# Fitting a helical minibinder to an archaeal metallopeptidase domain-containing protein

The binder covers a patch of strands and neighboring loops on its target, a metallopeptidase domain-containing protein from Archaea. The strands offer small and aliphatic residues, while the loops mix nonpolar side chains with charges and accessible backbone groups.

The target sequence, which may be one domain of the protein: MFVANAYIGRSVEVSGKVTVLSYAEKLEKAQSFEDVYRLVKQLVLERYGLRRGGMGLILADLPPHIAAYHEIGSNAIVVNQAMLNAVYSATKSREMVNSYLFVVLLHEYLHALGFDEKQTRELVREAVSSALPYDHVATKIASTSIYDALPELRKIVIQPTLSKPVLIKDFDTDNLSYIG

The starting binder, 75 residues long: SDYEKILDLLLELLQMIMKGEQKSEEFKKIAKETEKLIKKSGNKRLIKKFKKYTKNGYEELSSKSIIILIMDLMD

Backbone model:
């Protein structure tokens, strides 16, 4: 069973009394790619005053050293599904996968907003450190690397997960009614 | 639907490009079928872009061009 399939279910939001959840609590509770992506967009808007819609998400097997990428002008982020599966295999934790995905999507979203690699790395580090504790796995990933943050991943052979890429439906709903 | 079939073929082409297989006979076969379905769809924007991206052969398709086609298809 691949990590992408574990995310097929609809998100379930905590409701009831008004509560203020931290980014760490929201990442722990996230149950979909869109849940994590909403947090990325929220953080970038809060920190930098920037937002865009109309982004797609494609899961595909990429070379083992590539977590994700964004082709300028393509309106999609491509995430390495083999890497998502490796993180889950190493940790058995949806929260760890959510935290990894958060940093990866934040990085590619900033590229989609027009920042180059050097700018993006600095903005990611700044944004994550403002939103999450210094010892949170996402903060460690943003500051160092996935392998430093999750040393158990060093023991995993990253293997292809699917024969076909998957387009994630309902990933970015902000502009569907206004753009389409 | 035709759009679902076109999406499936575009995703397959994308994976093949990422593996470096864009010069293979299988890639050409899938690209030809994709073009046929795109033309059958009557979607003029999609037809025009596919023709542009394959002007000098199907192997000129790139990950960027395929992703643009996927996003246009879903628009």

All structures and outcomes here are computed rather than measured, with each change in binding reflecting how a structure predictor rates that variant's interface.

The starting binder meets the target with helices 1 and 4. From helix 1, Leu7, Leu11 and Leu14 rest against the target's Leu167, Pro165 and Ile58, respectively, and Gln15 and Met18 extend this face. Helix 4 contributes Lys64, Ile67, Ile70, Met71 and Met74. Each design is made from, and compared with, the best one so far, called the parent. Every swap is in the binder.

## Helix 1 near the target's Asp61 and Pro165

What does Gln15Glu + Met18Glu do to the starting binder?

The pair is computed to be strongly unfavorable, and the parent stays. In the parent, Gln15 hydrogen-bonds to the backbone of the target's Asp61 and lies against its Pro165, while Met18 meets the target's Leu62 and Tyr69. The variant has no reliably predicted placement, so its contacts are unknown. Putting negative charges beside nonpolar groups and an aspartate is plausibly costly, since carboxylates give up their water reluctantly, but the effects of the two swaps cannot be separated.

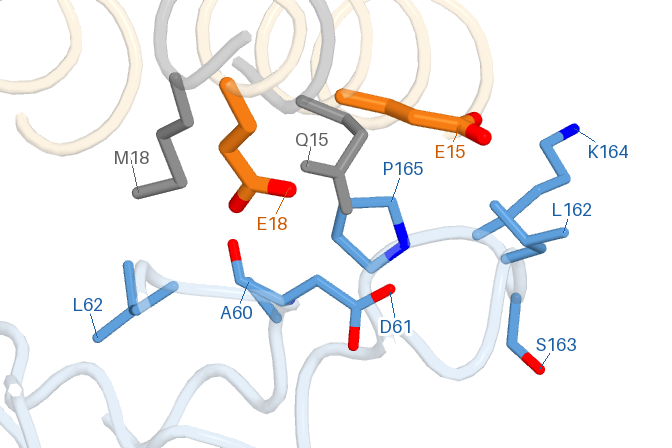
Gln15Glu + Met18Glu is shown with old side chains in gray, new ones in orange, and target residues, including Asp61, Leu62 and Pro165, in blue. The close-ups each come from a single predicted structure, whose polar contacts are dashed; the text goes by what most predictions agree on, which may be fewer bonds.

How does the single swap Gln15Leu fare?

It is computed to be highly unfavorable and is dropped. Leucine's side chain cannot make glutamine's hydrogen bond to the backbone of the target's Asp61, and the complex becomes too uncertain to show whether contact with the target's Pro165 survives. One reading is that leucine gives up a polar contact without offering enough packing surface in return.

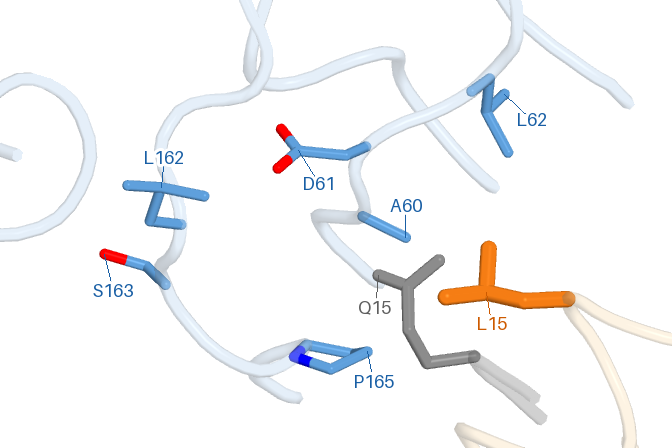
Gln15Leu appears among the target's Asp61, Leu62, Ser163 and Pro165.

## Helix 4 and the target's Tyr69 to Asn75 loop

What follows from Ile68Leu, in helix 4?

This swap is computed to be very unfavorable, leaving the parent in place. The binder's Ile68 only grazes the target's Gly73 and Ser74, yet with leucine there the binder has no dependable position on the target. The two side chains are isomers that differ in where they branch, and such light contacts do not explain so large a loss.

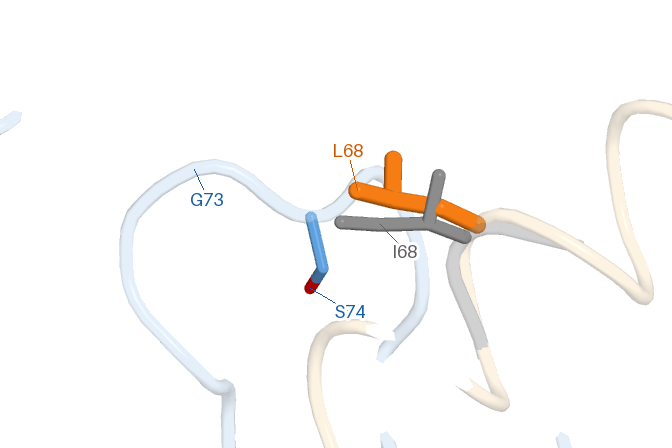
Ile68Leu is drawn beside the target's Gly73 and Ser74.

How does Lys64Ile, a helical turn earlier, compare with the parent?

By a wide margin, it is computed to be unfavorable, so lysine stays. The binder's Lys64 lies along the target's Glu71 and hydrogen-bonds to the backbone of its Ile72. No trustworthy arrangement emerges for the variant. Isoleucine is shorter, branched and without a side-chain donor, so it probably cannot follow this loop as the long, flexible lysine does.

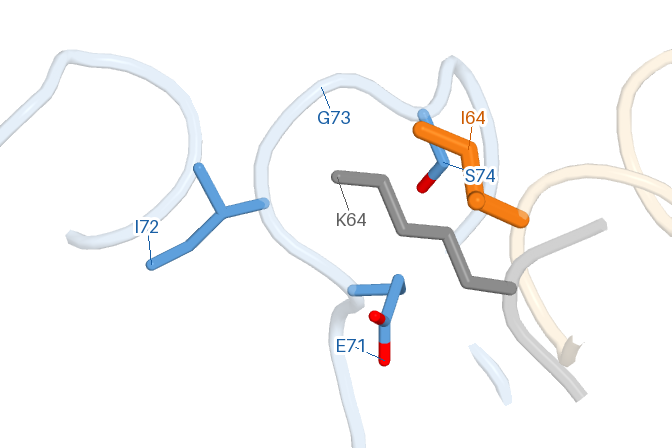
Lys64Ile is shown with the target's Glu71, Ile72, Gly73 and Ser74.

What is the effect of Ile67Tyr on the same helix?

The effect is computed to be strongly unfavorable, and the swap is discarded. The parent's Ile67 sits against the target's Ser74, close to the strands, whereas Tyr67 cannot be placed with any certainty. A bulky ring tipped with a hydroxyl may fit poorly in a space that accommodates a compact aliphatic group.

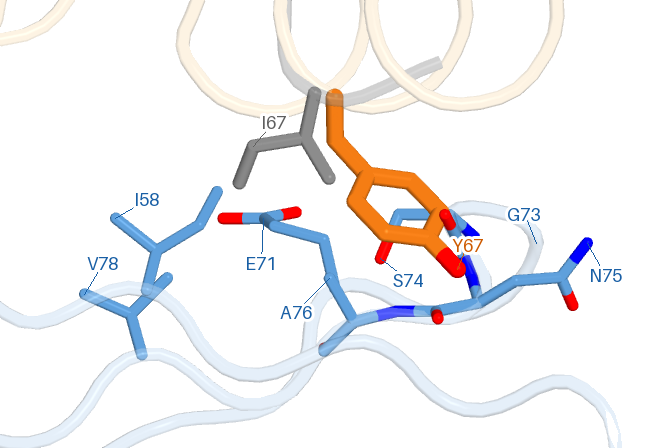
Ile67Tyr, laid onto the parent's pose, is shown with the target's Ile58, Ser74, Ala76 and Val78.

What happens with Ser63Arg, also in helix 4?

Arginine is computed to be favorable, and this design becomes the parent. The binder's small Ser63 scarcely reaches the target's Tyr69 and Glu71. Arg63 lies against that tyrosine and forms a salt bridge with the glutamate. The gain likely comes from combining reach with a positive charge, which suits an aromatic ring and an acid sitting close together.

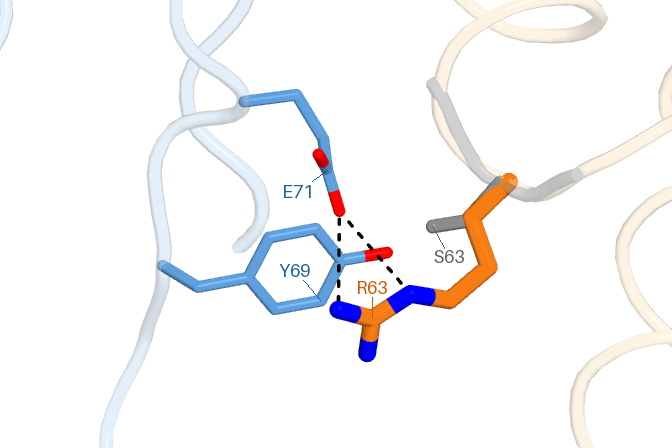
Ser63Arg appears next to the target's Tyr69 and Glu71.

## Helix 1 along the target's Leu162 to Lys169 stretch

With Arg63 in place, how does Gln15Trp fare?

Tryptophan is computed to be favorable and is carried forward. In the Arg63 parent, Gln15 hydrogen-bonds to the backbone of the target's Ser163, rather than Asp61, and touches its Lys164 and Pro165. Trp15 gives up that bond and spreads across the target's Ser163, Lys164 and Pro165. The binder's Leu11 and Glu12 also gain contact with the target's Lys164, Glu12 forming a salt bridge, while the binder's Met18 leaves the target's Leu62 and Tyr69.

A broad ring may repay the lost hydrogen bond in a way that leucine cannot, although Gln15Leu belongs to a different parent.

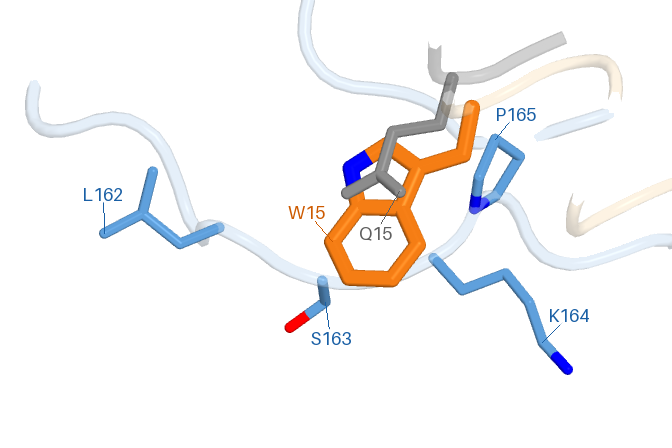
Gln15Trp is drawn with the target's Leu162, Ser163, Lys164 and Pro165.

What does Leu7Pro do, earlier in helix 1?

It is computed to be unfavorable, so leucine remains. The binder's Leu7 rests on the target's Leu167, but Pro7 keeps no consistent contact, and the salt bridge from the binder's Glu12 to the target's Lys164 disappears too. Proline has less reach and lacks the backbone NH used in helical hydrogen bonding, so it may both remove packing and disturb the helix.

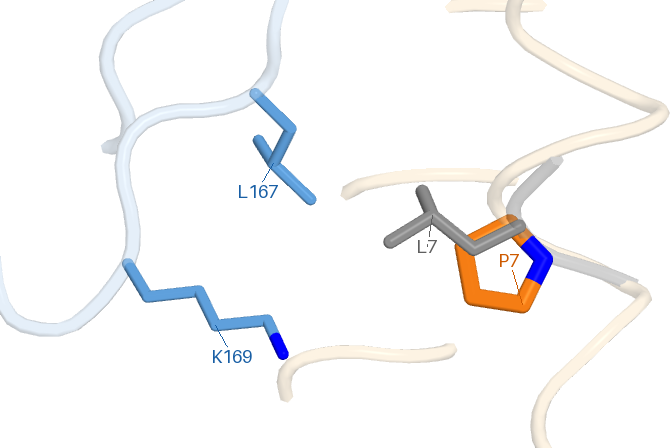
Leu7Pro is shown near the target's Leu167 and Lys169.

How does Met18Leu + Asp72Glu, with swaps in helices 1 and 4, turn out?

Together the swaps are computed to be favorable, and both pass into the new parent. Before the change, the binder's Met18 sits against the target's Ala60. Leu18 merely brushes the target's Ala60, Asp61, Leu62, Tyr69 and Pro165, and binder position 72 has no lasting contact as either acid. The contacts therefore offer no clear explanation. Glutamate generally suits a helix better than aspartate, but neither swap can be credited alone.

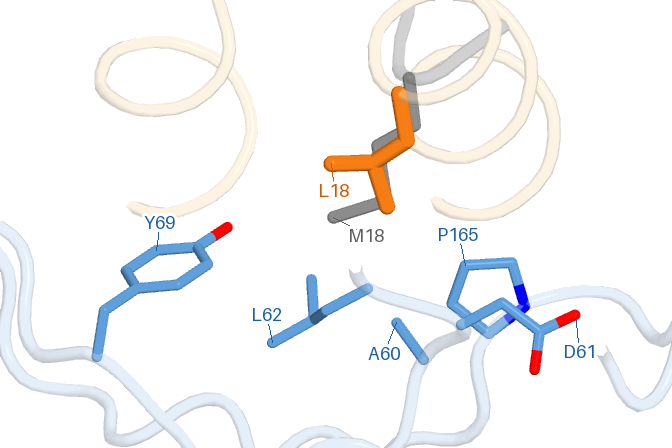
Met18Leu appears with the target's Ala60, Asp61, Leu62, Tyr69 and Pro165.

What comes of Asp8Glu + Leu61Asn, in helix 1 and a binder loop?

The combination is computed to be unfavorable and is not kept. Binder position 8 forms a salt bridge with the target's Lys164 both before and after, and binder position 61 makes no steady contact in either form. The binder's Ile67 and Ile70 even gain packing against the target's Glu71 and Ile58, respectively. These contacts do not account for the loss, which cannot be assigned to either swap from this design alone.

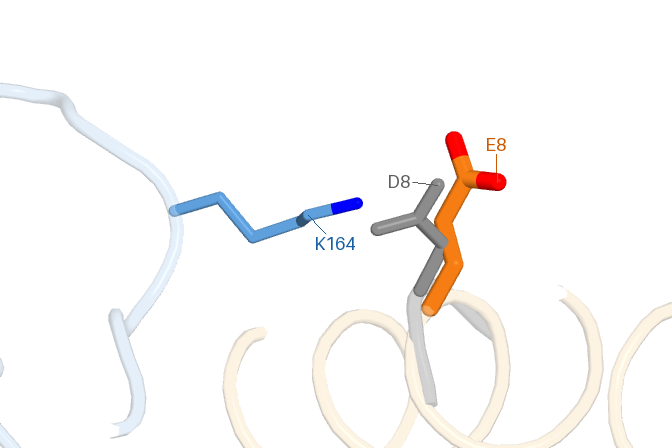
The Asp8Glu swap of this pair is drawn beside the target's Lys164.

What about Glu4Asp, near the beginning of helix 1?

This change is computed to be about neutral, and the parent keeps Glu4. Either acid only skims the target's Lys169. With the charge preserved and the contact so marginal, the length of the side chain seems to matter little.

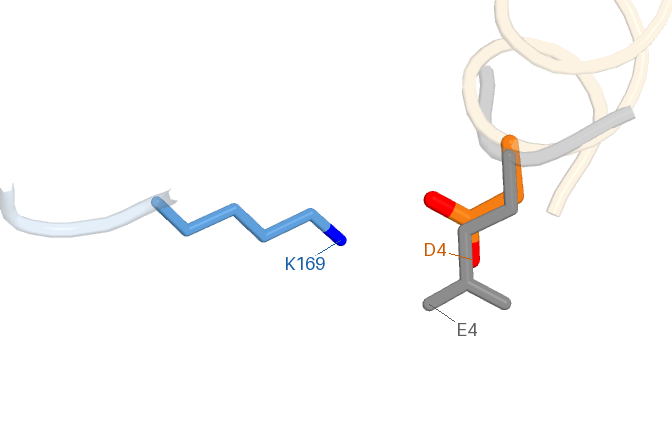
Glu4Asp is shown with the target's Lys169.

How does the binder respond to Leu11Gly + Glu12Asp, midway along helix 1?

The pair is computed to be severely unfavorable, and neither swap is retained. In the parent, Leu11 lies against the target's Lys164 and Pro165, and Glu12 also leans on that lysine. The variant's complex is too uncertain to read. Glycine removes a nonpolar side chain outright, and both new residues are poorer helix formers, so lost packing and a less stable helix are both plausible causes.

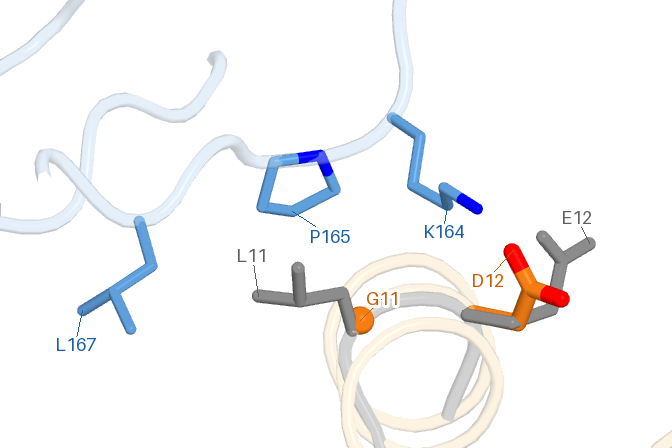
Leu11Gly + Glu12Asp, overlaid on the parent's pose, appears with the target's Lys164, Pro165 and Leu167.

What does Asp8Glu do by itself?

Alone, it is computed to be strongly unfavorable, so aspartate stays. The salt bridge between the binder's Asp8 and the target's Lys164 gives way to a glancing contact from Glu8. That break is unlikely to be the whole story, because Asp8Glu + Leu61Asn keeps the bridge and still loses ground, though less. The shorter acid appears to fit better, and losing the bridge may add to the penalty.

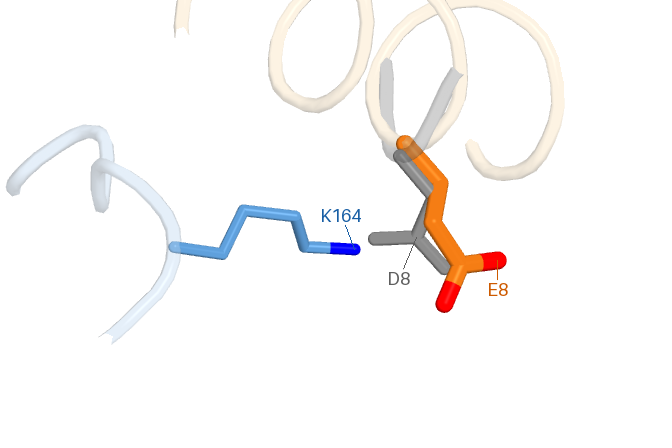
Asp8Glu alone is shown next to the target's Lys164.

## Helices 1 and 4 against the target's loops

What is the result of Arg63Phe, in helix 4?

Phenylalanine is computed to be unfavorable, and the parent is unchanged. The binder's Arg63 now both rests on and hydrogen-bonds to the target's Tyr69, besides pairing with its Glu71. Phe63 keeps the packing on Tyr69 and reaches the target's Val78, but makes neither polar interaction. Elsewhere, the binder's Ile67 loses contact with Tyr69, and its Asp8 gains a backbone hydrogen bond with the target's Lys164. Nonpolar packing apparently does not replace what arginine's charged tip supplies.

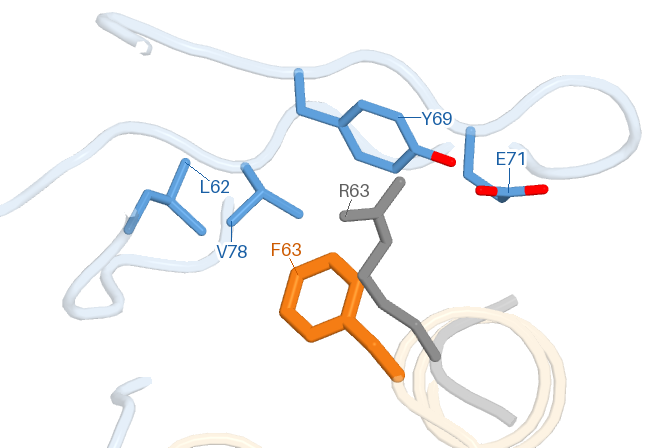
Arg63Phe is drawn among the target's Leu62, Tyr69, Glu71 and Val78.

How does Trp15Met, in helix 1, compare?

Methionine is computed to be highly unfavorable, so tryptophan is kept. The parent's Trp15 covers the target's Ser163, Lys164 and Pro165, while the Met15 design has no well-defined place on the target. Taken with Gln15Leu, this suggests that being nonpolar is not enough here and that the broad, rigid ring matters.

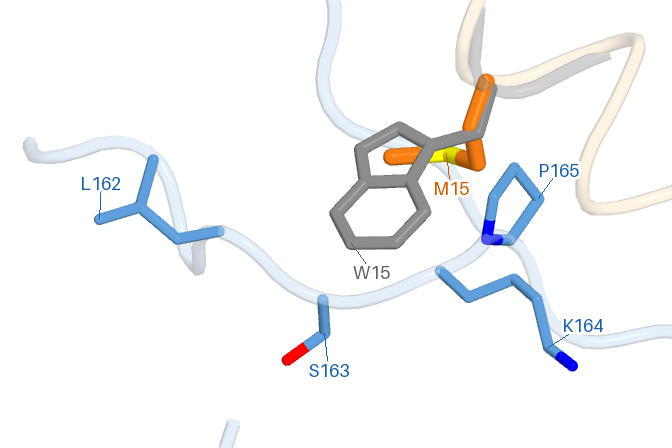
Trp15Met, set onto the parent's pose, is shown with the target's Leu162, Ser163, Lys164 and Pro165.

What happens with Ile68Asp, in helix 4?

The swap is computed to be roughly neutral and is not adopted. The binder's Ile68 touches the target's Ser74 in this parent, whereas Asp68 has no persistent partner. The binder's Trp15 gains contact with the target's Leu162, and its Lys64 trades packing on the target's Glu71 for a backbone hydrogen bond. Meanwhile, the target's Tyr69 loses its hydrogen bond with the binder's Arg63 and its contact with Ile67.

These shifts may offset one another. They do not explain why aspartate is tolerated here when leucine costs the starting binder so much.

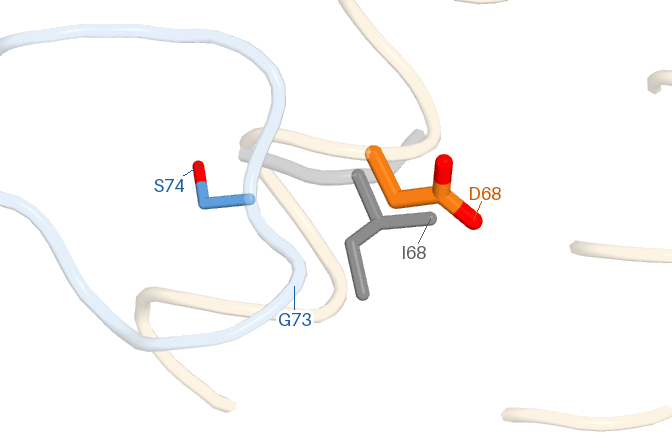
Ile68Asp appears beside the target's Gly73 and Ser74.

What does Arg63Asn do on the same helix?

Asparagine is computed to be unfavorable, and arginine remains. The binder's Asn63 only just reaches the target's Tyr69, giving up the packing and hydrogen bond there along with the salt bridge to the target's Glu71. Serine, phenylalanine and asparagine all fall short of arginine, which points to a need for length and positive charge together.

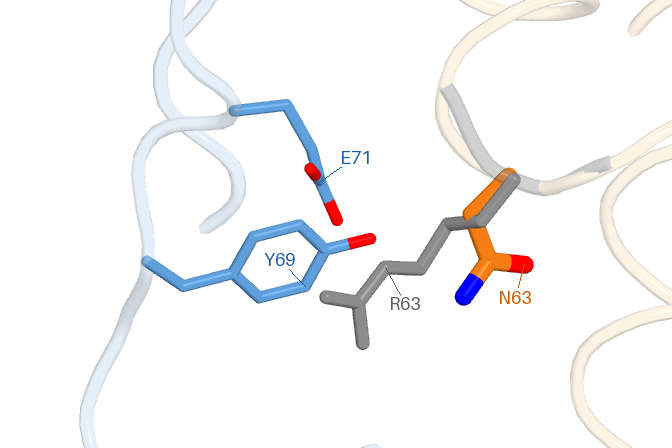
Arg63Asn is shown with the target's Tyr69 and Glu71.

## The whole interface

The best design overall carries Gln15Trp + Met18Leu + Ser63Arg + Asp72Glu, a combination computed to be strongly favorable relative to the starting binder, with a confidently predicted interface.

Its sequence: SDYEKILDLLLELLWMILKGEQKSEEFKKIAKETEKLIKKSGNKRLIKKFKKYTKNGYEELSRKSIIILIMELMD

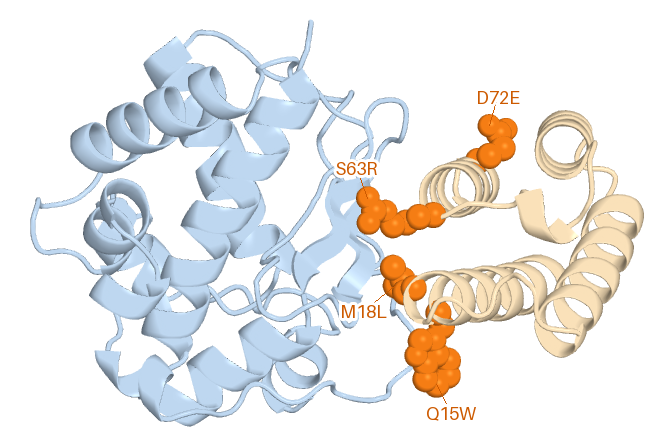
The whole final complex is shown with the target in pale blue, the binder in pale orange, and side chains that differ from the start as orange spheres.

On helix 1, the predictions favor a nonpolar stripe edged with acids. Leu7 meets the target's Leu167, Leu11 its Lys164 and Pro165, and Leu14 its Ile58 and Pro165. Position 15 does best with a broad tryptophan ring over the target's Ser163 to Pro165. The short acid Asp8 pairs with the target's Lys164, with Glu12 packed alongside.

On helix 4, they favor a long, positive arginine at 63 for the target's Tyr69 and Glu71, a lysine at 64 that reaches the backbone of its Ile72, and a compact isoleucine at 67 among its Ile58, Tyr69 and Ser74. The binder's Ile70 and Met74 cover the target's Leu167, and Met71 lies on the target's Gly56, Asn75 and Ala76. Like Leu14, these nonpolar binder residues are never swapped, so their value is inferred from contacts alone.

The predictions argue against proline at binder position 7, glutamate at 8, leucine or methionine at 15, short or uncharged residues at 63, isoleucine at 64 and tyrosine at 67. They also disfavor glycine at 11 combined with aspartate at 12, and glutamates at both 15 and 18. Positions 4 and 68 tolerate aspartate, but Ile68Leu and Asp8Glu show that even a conservative swap can carry a large predicted cost on this surface.